An aromatic ring in a target loop, a phenylalanine flanked by a glutamine and a second phenylalanine, is the landmark of this site on an ASCH domain-containing protein from Rhodospirillales. Several arginines lie nearby. The binder is a 78-residue helical miniprotein. All structures and binding effects described here are computed, and none is measured.

Target sequence: MARTEDILISVHPRHVDSMLSGRKTVELRRRPLKLSAGCRVWIYCTLPRGSVEAIGVVAEVVAAAPSVIWRDYGEQCGITKAEFDAYYEGAGTAYVVVFSLVTKLPSTFALGEIRRHLASFQPPQFFKRLLADGPELNLFNSALPLPVAA

Starting binder: NLDKKIEELMAEAAKKMTPEQAKQYLAFVKDIVAQNLTPDQVYDRYEAFFKEIGLSEDDMYDQLNAYARIFGMDEDPQ

Here is the predicted structure of the unmutated complex.
Amino acid sequence: MARTEDILISVHPRHVDSMLSGRKTVELRRRPLKLSAGCRVWIYCTLPRGSVEAIGVVAEVVAAAPSVIWRDYGEQCGITKAEFDAYYEGAGTAYVVVFSLVTKLPSTFALGEIRRHLASFQPPQFFKRLLADGPELNLFNSALPLPVAA
Amino acid sequence: NLDKKIEELMAEAAKKMTPEQAKQYLAFVKDIVAQNLTPDQVYDRYEAFFKEIGLSEDDMYDQLNAYARIFGMDEDPQ
Repeated sequence: MARTEDILISVHPRHVDSMLSGRKTVELRRRPLKLSAGCRVWIYCTLPRGSVEAIGVVAEVVAAAPSVIWRDYGEQCGITKAEFDAYYEGAGTAYVVVFSLVTKLPSTFALGEIRRHLASFQPPQFFKRLLADGPELNLFNSALPLPVAA
Repeated sequence: NLDKKIEELMAEAAKKMTPEQAKQYLAFVKDIVAQNLTPDQVYDRYEAFFKEIGLSEDDMYDQLNAYARIFGMDEDPQ
């Protein structure tokens, strides 16, 4: 049946904090993202924290003019109108990932810990699709509870 | 130095490209680096190039991530 789709993104500490507090339920991008509803999004919190700390689940991906996105999602962006306008200056389209859920991982992975398992690991500047049964996904999945059926 | 950065980027690409694709990519990278492009402009150039040579979007992101790391390009996600 449908396989879980997994990606890794990098997010600044203040935005991770906003996601975990519930103030930020959307991720804003300047480029289209080919993500399906139900995709799992692993969140690397950038330096100074430098760790994979959270997992989100995609509800939908929306593309519209920035003014439309602000009207419909502004209170969920976790940033001010001035910051939003600066980010989309000159853009005709805003791309938005809407999360149904963002959860702090029970166990987090500091960058040094990841590299002890995966010496060549680099957090992505844009985003990275994680290979099914790949070493990165296997490591990160170990932070999640065992499946209920098991 | 610039030549070493280009060599590093090409070494990461070589495992996924034919020799022909790698020669095209080297020329593309040299052109990109010469122009002092913004991150958005780099992205647009990468997207066009990878579509033209028929490599996947995932391959494009792998190289964009490597480019950003090697050349110090900062993406400020919101």

Initially, binder helices 3 and 4 surround target Phe126, Asp40 and Asp44 pair with target Arg31, and the C-terminal tail reaches toward target His15 and Tyr87. Each variant is built from and compared with the reference, the best design so far.

## Glu75Gln/Pro77Ser

With Glu75Gln/Pro77Ser, predicted affinity increases. Pro77 only grazes the target, whereas serine's hydroxyl hydrogen-bonds to target Glu27. Gln75 trades contact with target Phe126 for His12 and Gln125, and binder Asp76 gains hydrogen bonds to target Arg29, Tyr87 and Gln125. The tail seems better seated, and this variant becomes the reference.

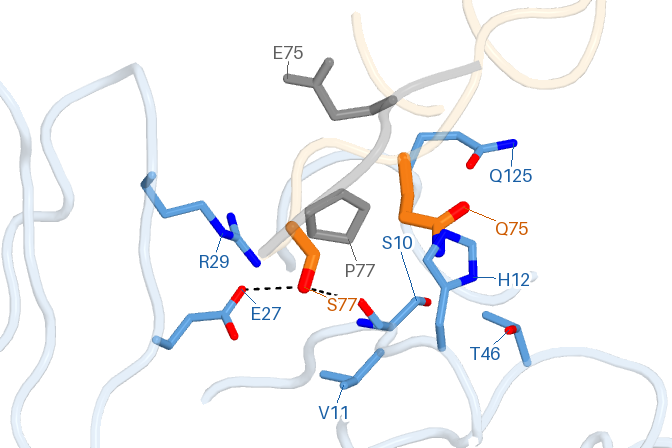
Glu75Gln/Pro77Ser near target His12, Glu27 and Gln125, with old side chains gray, new ones orange and target residues blue. These views use one predicted model apiece and draw its polar contacts as dashes; the description keeps to bonds found in a majority of the models.

## Gln75Pro/Gln78Ala

Gln75Pro/Gln78Ala increases predicted affinity. Pro75 rests against target Ser10 and His12. Ala78 gives up the hydrogen bond to target His15 but keeps the backbone bonds to Lys24 and Leu28. Binder Asp76 gains a salt bridge to target Arg29, perhaps because proline stiffens the tail. Both mutations are kept.

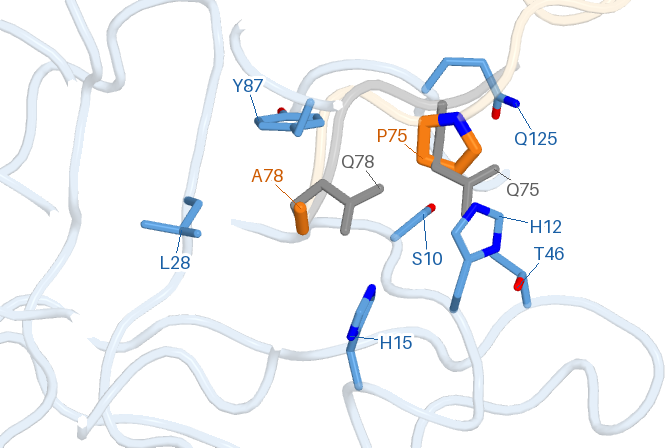
Gln75Pro/Gln78Ala beside target Ser10, His12, His15 and Leu28.

## Leu64Met/Met73Asn

Predicted affinity decreases sharply with Leu64Met/Met73Asn. Met64 still meets target Phe126, but the shorter, polar Asn73 loses that ring and the backbone bond to target Gln125. Binder Asp76 also loses its salt bridge, suggesting that position 73 helps position the tail.

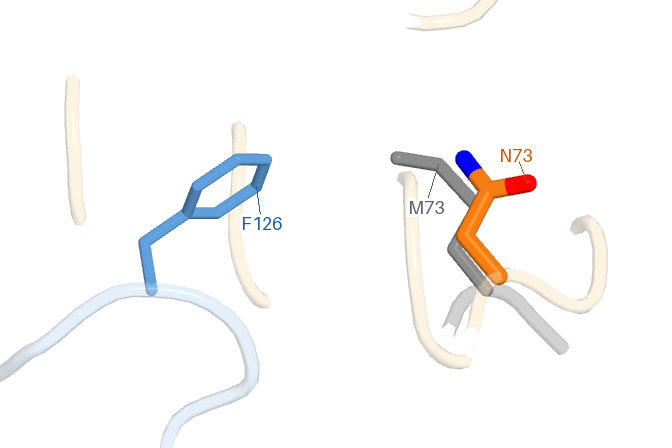
Met73Asn next to target Phe126.

## Tyr43Phe/Asp76Ala

For Tyr43Phe/Asp76Ala, predicted affinity decreases. Phe43 preserves tyrosine's contacts with target Arg31 and Phe126. Alanine, however, cannot replace the Asp76 carboxylate, which pairs with target Arg29 and accepts hydrogen bonds from the backbone of Arg30 and Arg31. That loss is the likelier cause.

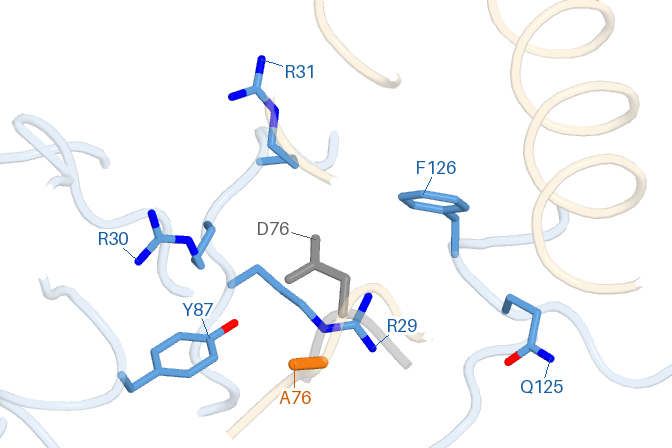
Asp76Ala among target Arg29, Arg30, Arg31 and Tyr87.

## Asp76Leu/Ala78Gln

Asp76Leu/Ala78Gln decreases predicted affinity. Gln78 recovers the hydrogen bond to target His15, and Leu76 touches target Phe126, but the carboxylate's interactions disappear. Hydrophobic contact appears a poor substitute for charge beside these arginines.

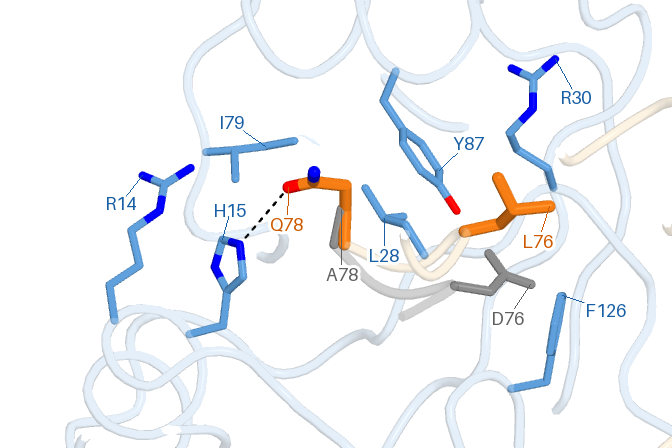
Asp76Leu/Ala78Gln with target His15, Arg30, Tyr87 and Phe126.

## Ser77Leu/Ala78Phe

Ser77Leu/Ala78Phe brings a large decrease in predicted affinity. The serine's bond to target Glu27 is gone, as are the terminal backbone bonds to target Lys24 and Leu28. Both larger side chains make only glancing contact, as if their bulk displaces the tail.

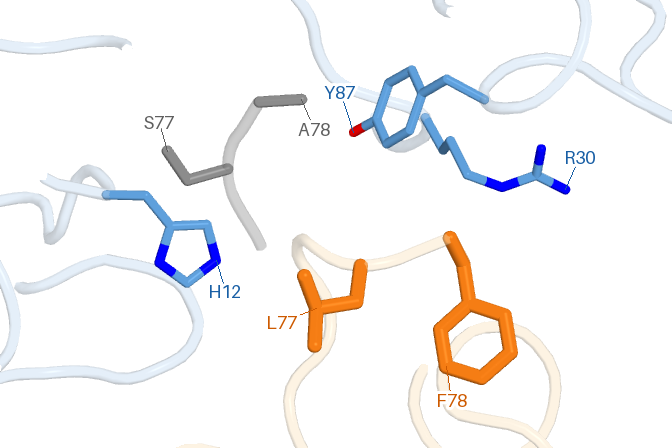
Ser77Leu/Ala78Phe near target His12, Arg30 and Tyr87, with the old binder superimposed on the new pose.

## Tyr43Phe/Asp58Tyr

Tyr43Phe/Asp58Tyr leaves predicted affinity essentially unchanged. Phe43 again keeps its contacts, while Tyr58, in helix 4, exchanges a salt bridge to target Arg129 for packing against Arg129 and Phe127. The Tyr43 hydroxyl looks dispensable, which supports blaming Asp76Ala for the earlier decrease. The reference stays.

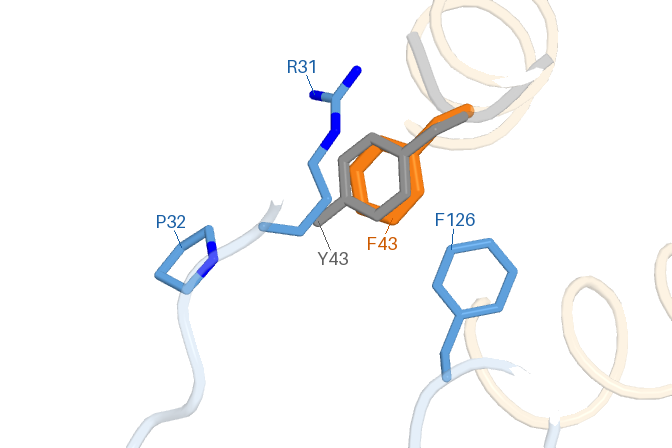
Tyr43Phe against target Arg31 and Phe126.

## Glu57Gln/Asn65Arg/Ser77Asn

Predicted affinity decreases steeply for Glu57Gln/Asn65Arg/Ser77Asn. The complex cannot be modelled reliably, so the new contacts are unknown. In the reference, Glu57 pairs with target Lys34, and Asn65 in helix 4 hydrogen-bonds to the target backbone from Gln125 to Phe127. A long arginine is unlikely to reproduce that close fit.

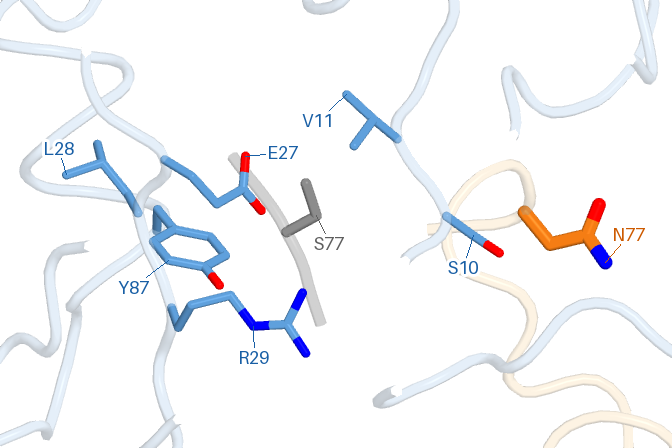
Ser77Asn near target Val11, Glu27 and Arg29, with the variant overlaid on the reference pose.

## Asp58Ser/Pro75Gln

With Asp58Ser/Pro75Gln, predicted affinity decreases. Gln75 adds hydrogen bonds to target Ser10 and Gln125, but Ser58 scarcely reaches target Arg129, and binder Asp76 loses its salt bridge to target Arg29. That bridge first appeared alongside Pro75, so proline may help by arranging its neighbour.

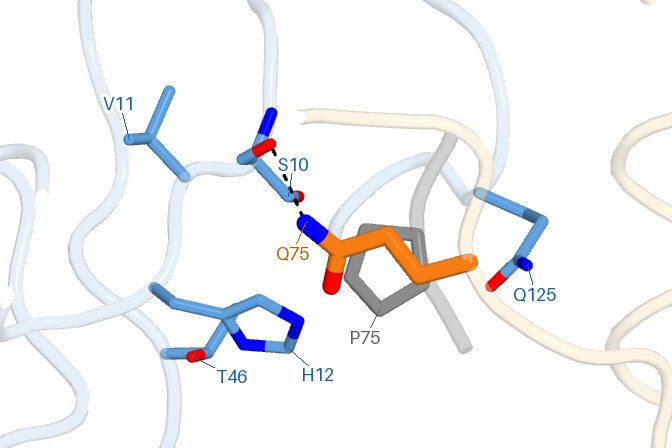
Pro75Gln beside target Ser10, His12 and Gln125.

## Asn65Lys/Ser77Asp/Ala78Asn

Asn65Lys/Ser77Asp/Ala78Asn decreases predicted affinity greatly. No dependable binding mode emerges. Lysine removes the amide that grips the target backbone, and Asp77 would put a negative charge next to target Glu27, but the mutations' effects cannot be separated.

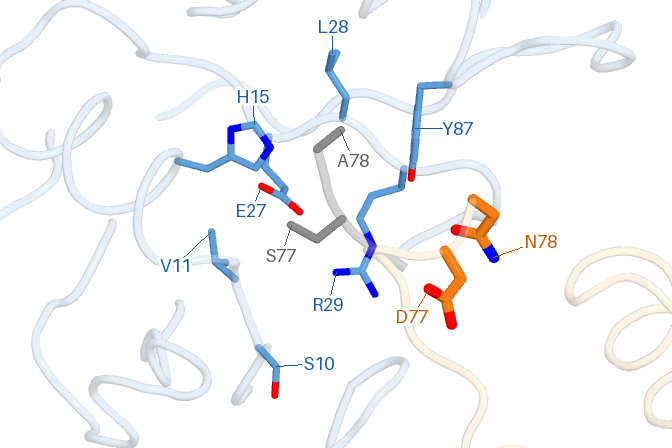
Ser77Asp/Ala78Asn near target His15, Glu27 and Tyr87, with the variant placed on the reference pose.

## Met73Tyr/Ala78Leu

Met73Tyr/Ala78Leu causes a large decrease in predicted affinity. Tyr73 loses methionine's hold on target Gln125 and Phe126. Leu78 still touches target Leu28 and Tyr87, yet its backbone bonds to Lys24 and Leu28 vanish. The added bulk seems to cost the tail its backbone anchoring.

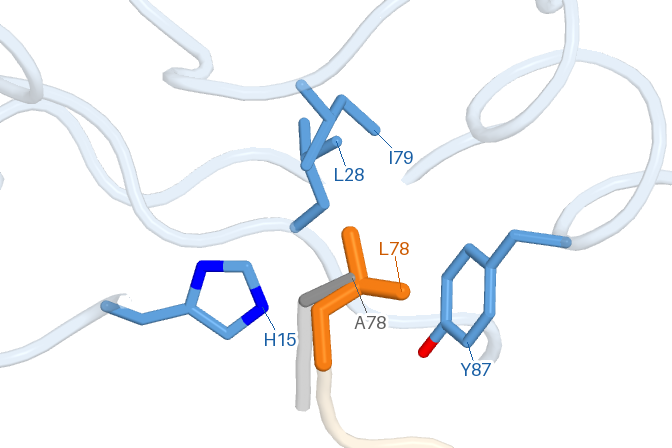
Ala78Leu among target His15, Leu28, Ile79 and Tyr87.

## Asp40Gln/Leu64Ile/Asn65Trp

For Asp40Gln/Leu64Ile/Asn65Trp, predicted affinity decreases sharply. The binder's placement becomes uncertain. Gln40 lacks the charge that pairs with target Arg30 and Arg31, Ile64 reshapes a contact with target Phe126, and tryptophan is probably too large for Asn65's place against the target backbone.

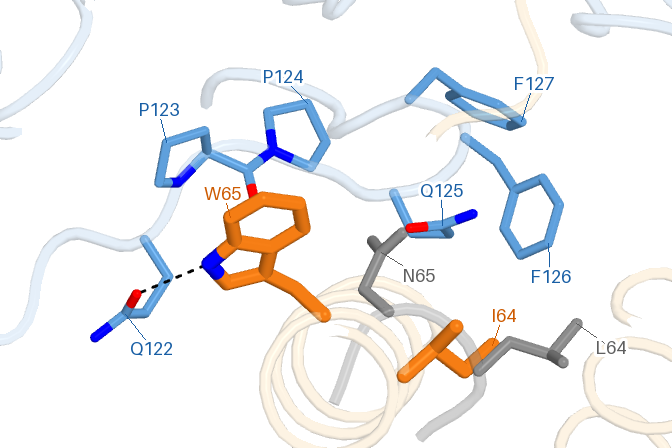
Leu64Ile/Asn65Trp along target Pro124, Gln125, Phe126 and Phe127.

## Leu64Lys/Arg69Tyr/Ser77Ile

Predicted affinity decreases heavily with Leu64Lys/Arg69Tyr/Ser77Ile. There is no trustworthy complex to inspect. Lys64 would bring charge against target Phe126, Tyr69 replaces a contact with target Gln122, and Ile77 has no hydroxyl for target Glu27. Any of these could contribute.

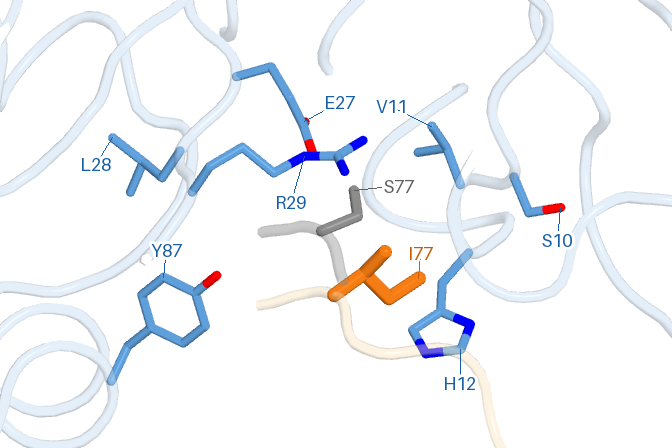
Ser77Ile near target Ser10, Val11 and Glu27.

## Asn65Asp/Asp76Tyr

Asn65Asp/Asp76Tyr produces a steep decrease in predicted affinity. Asp65 keeps the bond to target Gln125 but loses those to Phe126 and Phe127, plausibly because aspartate cannot donate a hydrogen bond. Tyr76 leans on target Arg30 and Tyr87 without any of aspartate's polar interactions.

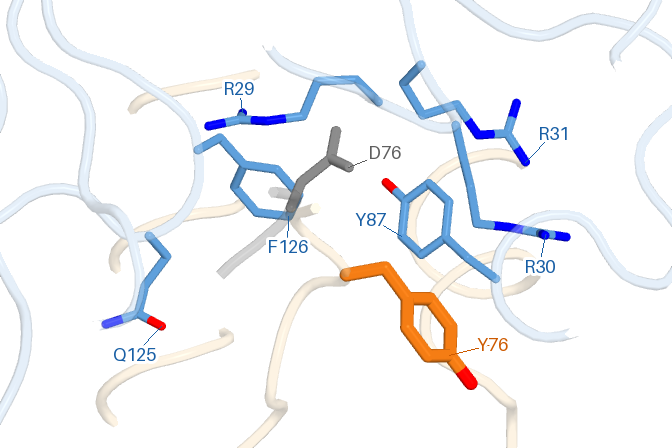
Asp76Tyr among target Arg29, Arg30, Arg31 and Tyr87.

## Pro39Met/Asp74Pro/Asp76Glu

Predicted affinity increases with Pro39Met/Asp74Pro/Asp76Glu. Met39 in helix 3 reaches target Phe126, which proline did not, while binder Met73 lets go of that ring. Glu76 preserves the salt bridge to target Arg29 and the bonds to the Arg30 and Arg31 backbone. Pro74 makes little contact but may stiffen the tail. Credit cannot be divided, and all three enter the reference.

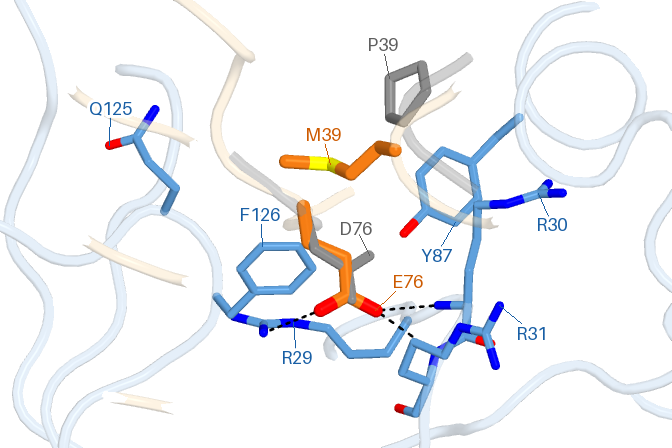
Pro39Met/Asp76Glu with target Arg29, Arg30, Arg31 and Phe126.

## Glu76Asp/Ser77Asn

Glu76Asp/Ser77Asn decreases predicted affinity. Asp76 now pairs only with target Arg30, and Asn77 bonds to the backbone of target Ser10 instead of to Glu27. Since aspartate was well anchored beside Ser77 earlier, the larger asparagine may be shifting the tail.

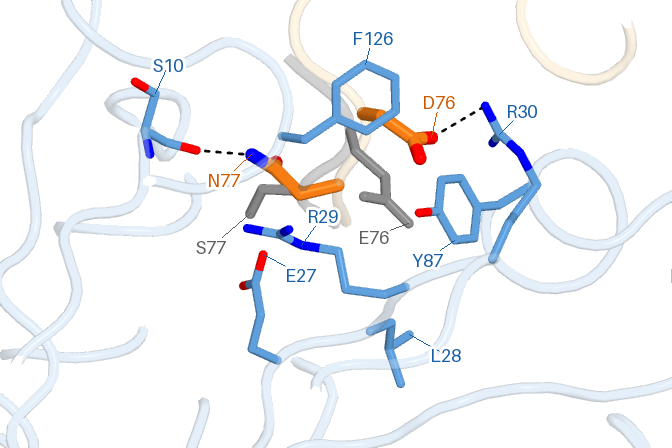
Glu76Asp/Ser77Asn near target Ser10, Glu27, Arg29 and Arg30.

## Asp58Ile/Ser77Arg

With Asp58Ile/Ser77Arg, predicted affinity decreases greatly. Ile58 forfeits the salt bridge to target Arg129. Despite its charge, Arg77 does not pair with target Glu27 and bonds to Ser10 and Gln125 instead. Binder Tyr61 also loses target Phe126, suggesting a wider disturbance.

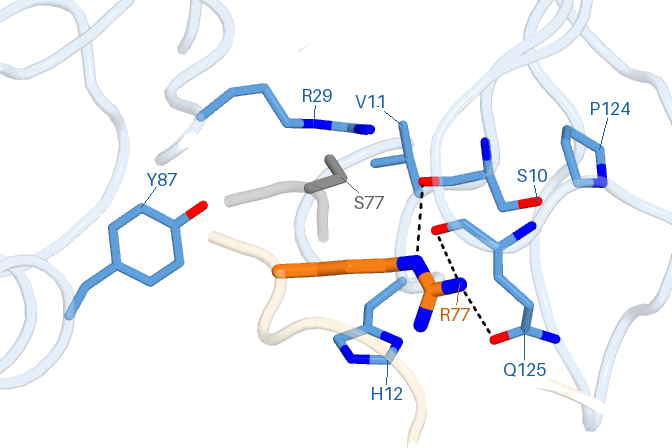
Ser77Arg beside target Ser10, His12 and Gln125.

## Glu76Leu/Ser77Pro

A large decrease in predicted affinity follows Glu76Leu/Ser77Pro. The links to target Arg29 and Glu27 disappear together. A backbone bond from Leu76 to target His12 and contact between Pro77 and target Tyr87 apparently cannot replace them.

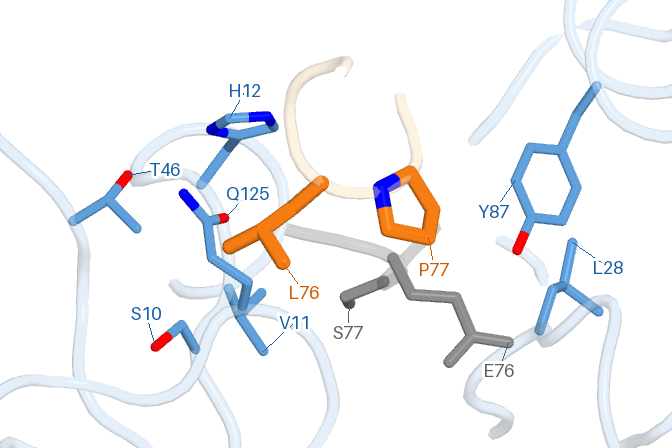
Glu76Leu/Ser77Pro near target His12, Tyr87 and Gln125.

## Tyr43Val/Tyr46His

Tyr43Val/Tyr46His increases predicted affinity. Val43 still touches target Arg31 and Phe126, and position 46 has no stable target contact before or after. Binder Glu47 gains a salt bridge to target Arg31, and binder Ala68 reaches target Phe126. The smaller valine may let the helices settle closer, though His46 could act indirectly. Both mutations are kept.

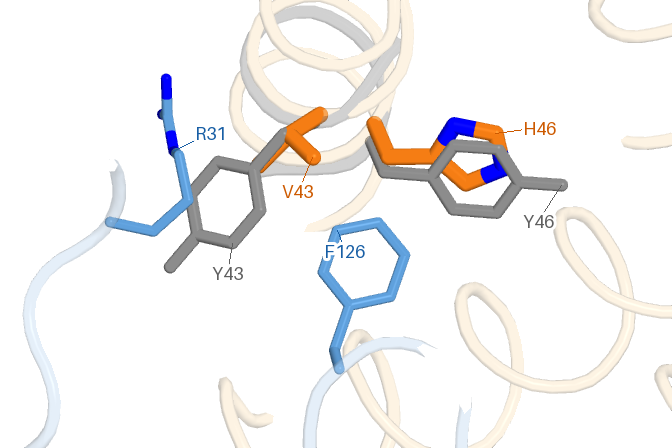
Tyr43Val/Tyr46His with target Arg31 and Phe126.

## What the predictions favor

The best design is this last variant, with a confidently modelled interface and far higher predicted affinity than the start. It carries Pro39Met/Tyr43Val/Tyr46His/Asp74Pro/Glu75Pro/Asp76Glu/Pro77Ser/Gln78Ala.

Final binder: NLDKKIEELMAEAAKKMTPEQAKQYLAFVKDIVAQNLTMDQVVDRHEAFFKEIGLSEDDMYDQLNAYARIFGMPPESA

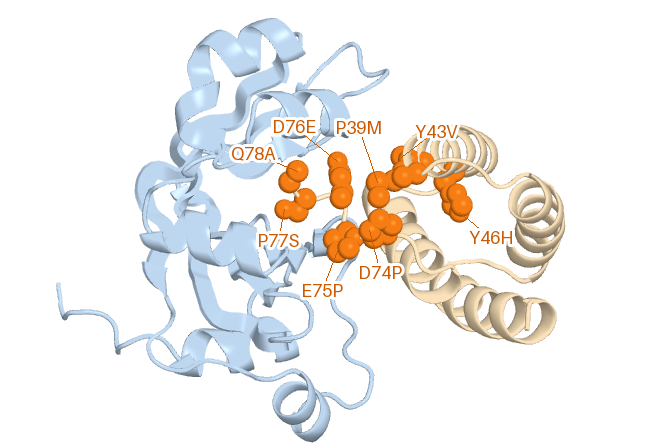
The final complex, with the target pale blue, the binder pale orange and side chains that differ from the start as orange spheres.

The predictions favor a hydrophobic cradle for target Phe126, formed by binder Met39, Val43, Tyr61, Leu64 and Ala68, with the amide of Asn65 bonded to the adjacent target backbone. Acids at binder positions 40, 44 and 47 meet target Arg31. Asp58 pairs with target Arg129, although tyrosine also seems tolerated there.

In the binder's tail, they favor Met73, proline at 75, a carboxylate at 76 for target Arg29, a small hydroxyl at 77 for target Glu27, and alanine at 78, whose backbone bonds to target Lys24 and Leu28. They disfavor replacing Asn65 or Met73, removing the charge at 76, enlarging Ser77, and placing bulky hydrophobic residues at 78. Because every variant combines mutations, these preferences are inferred from recurring patterns.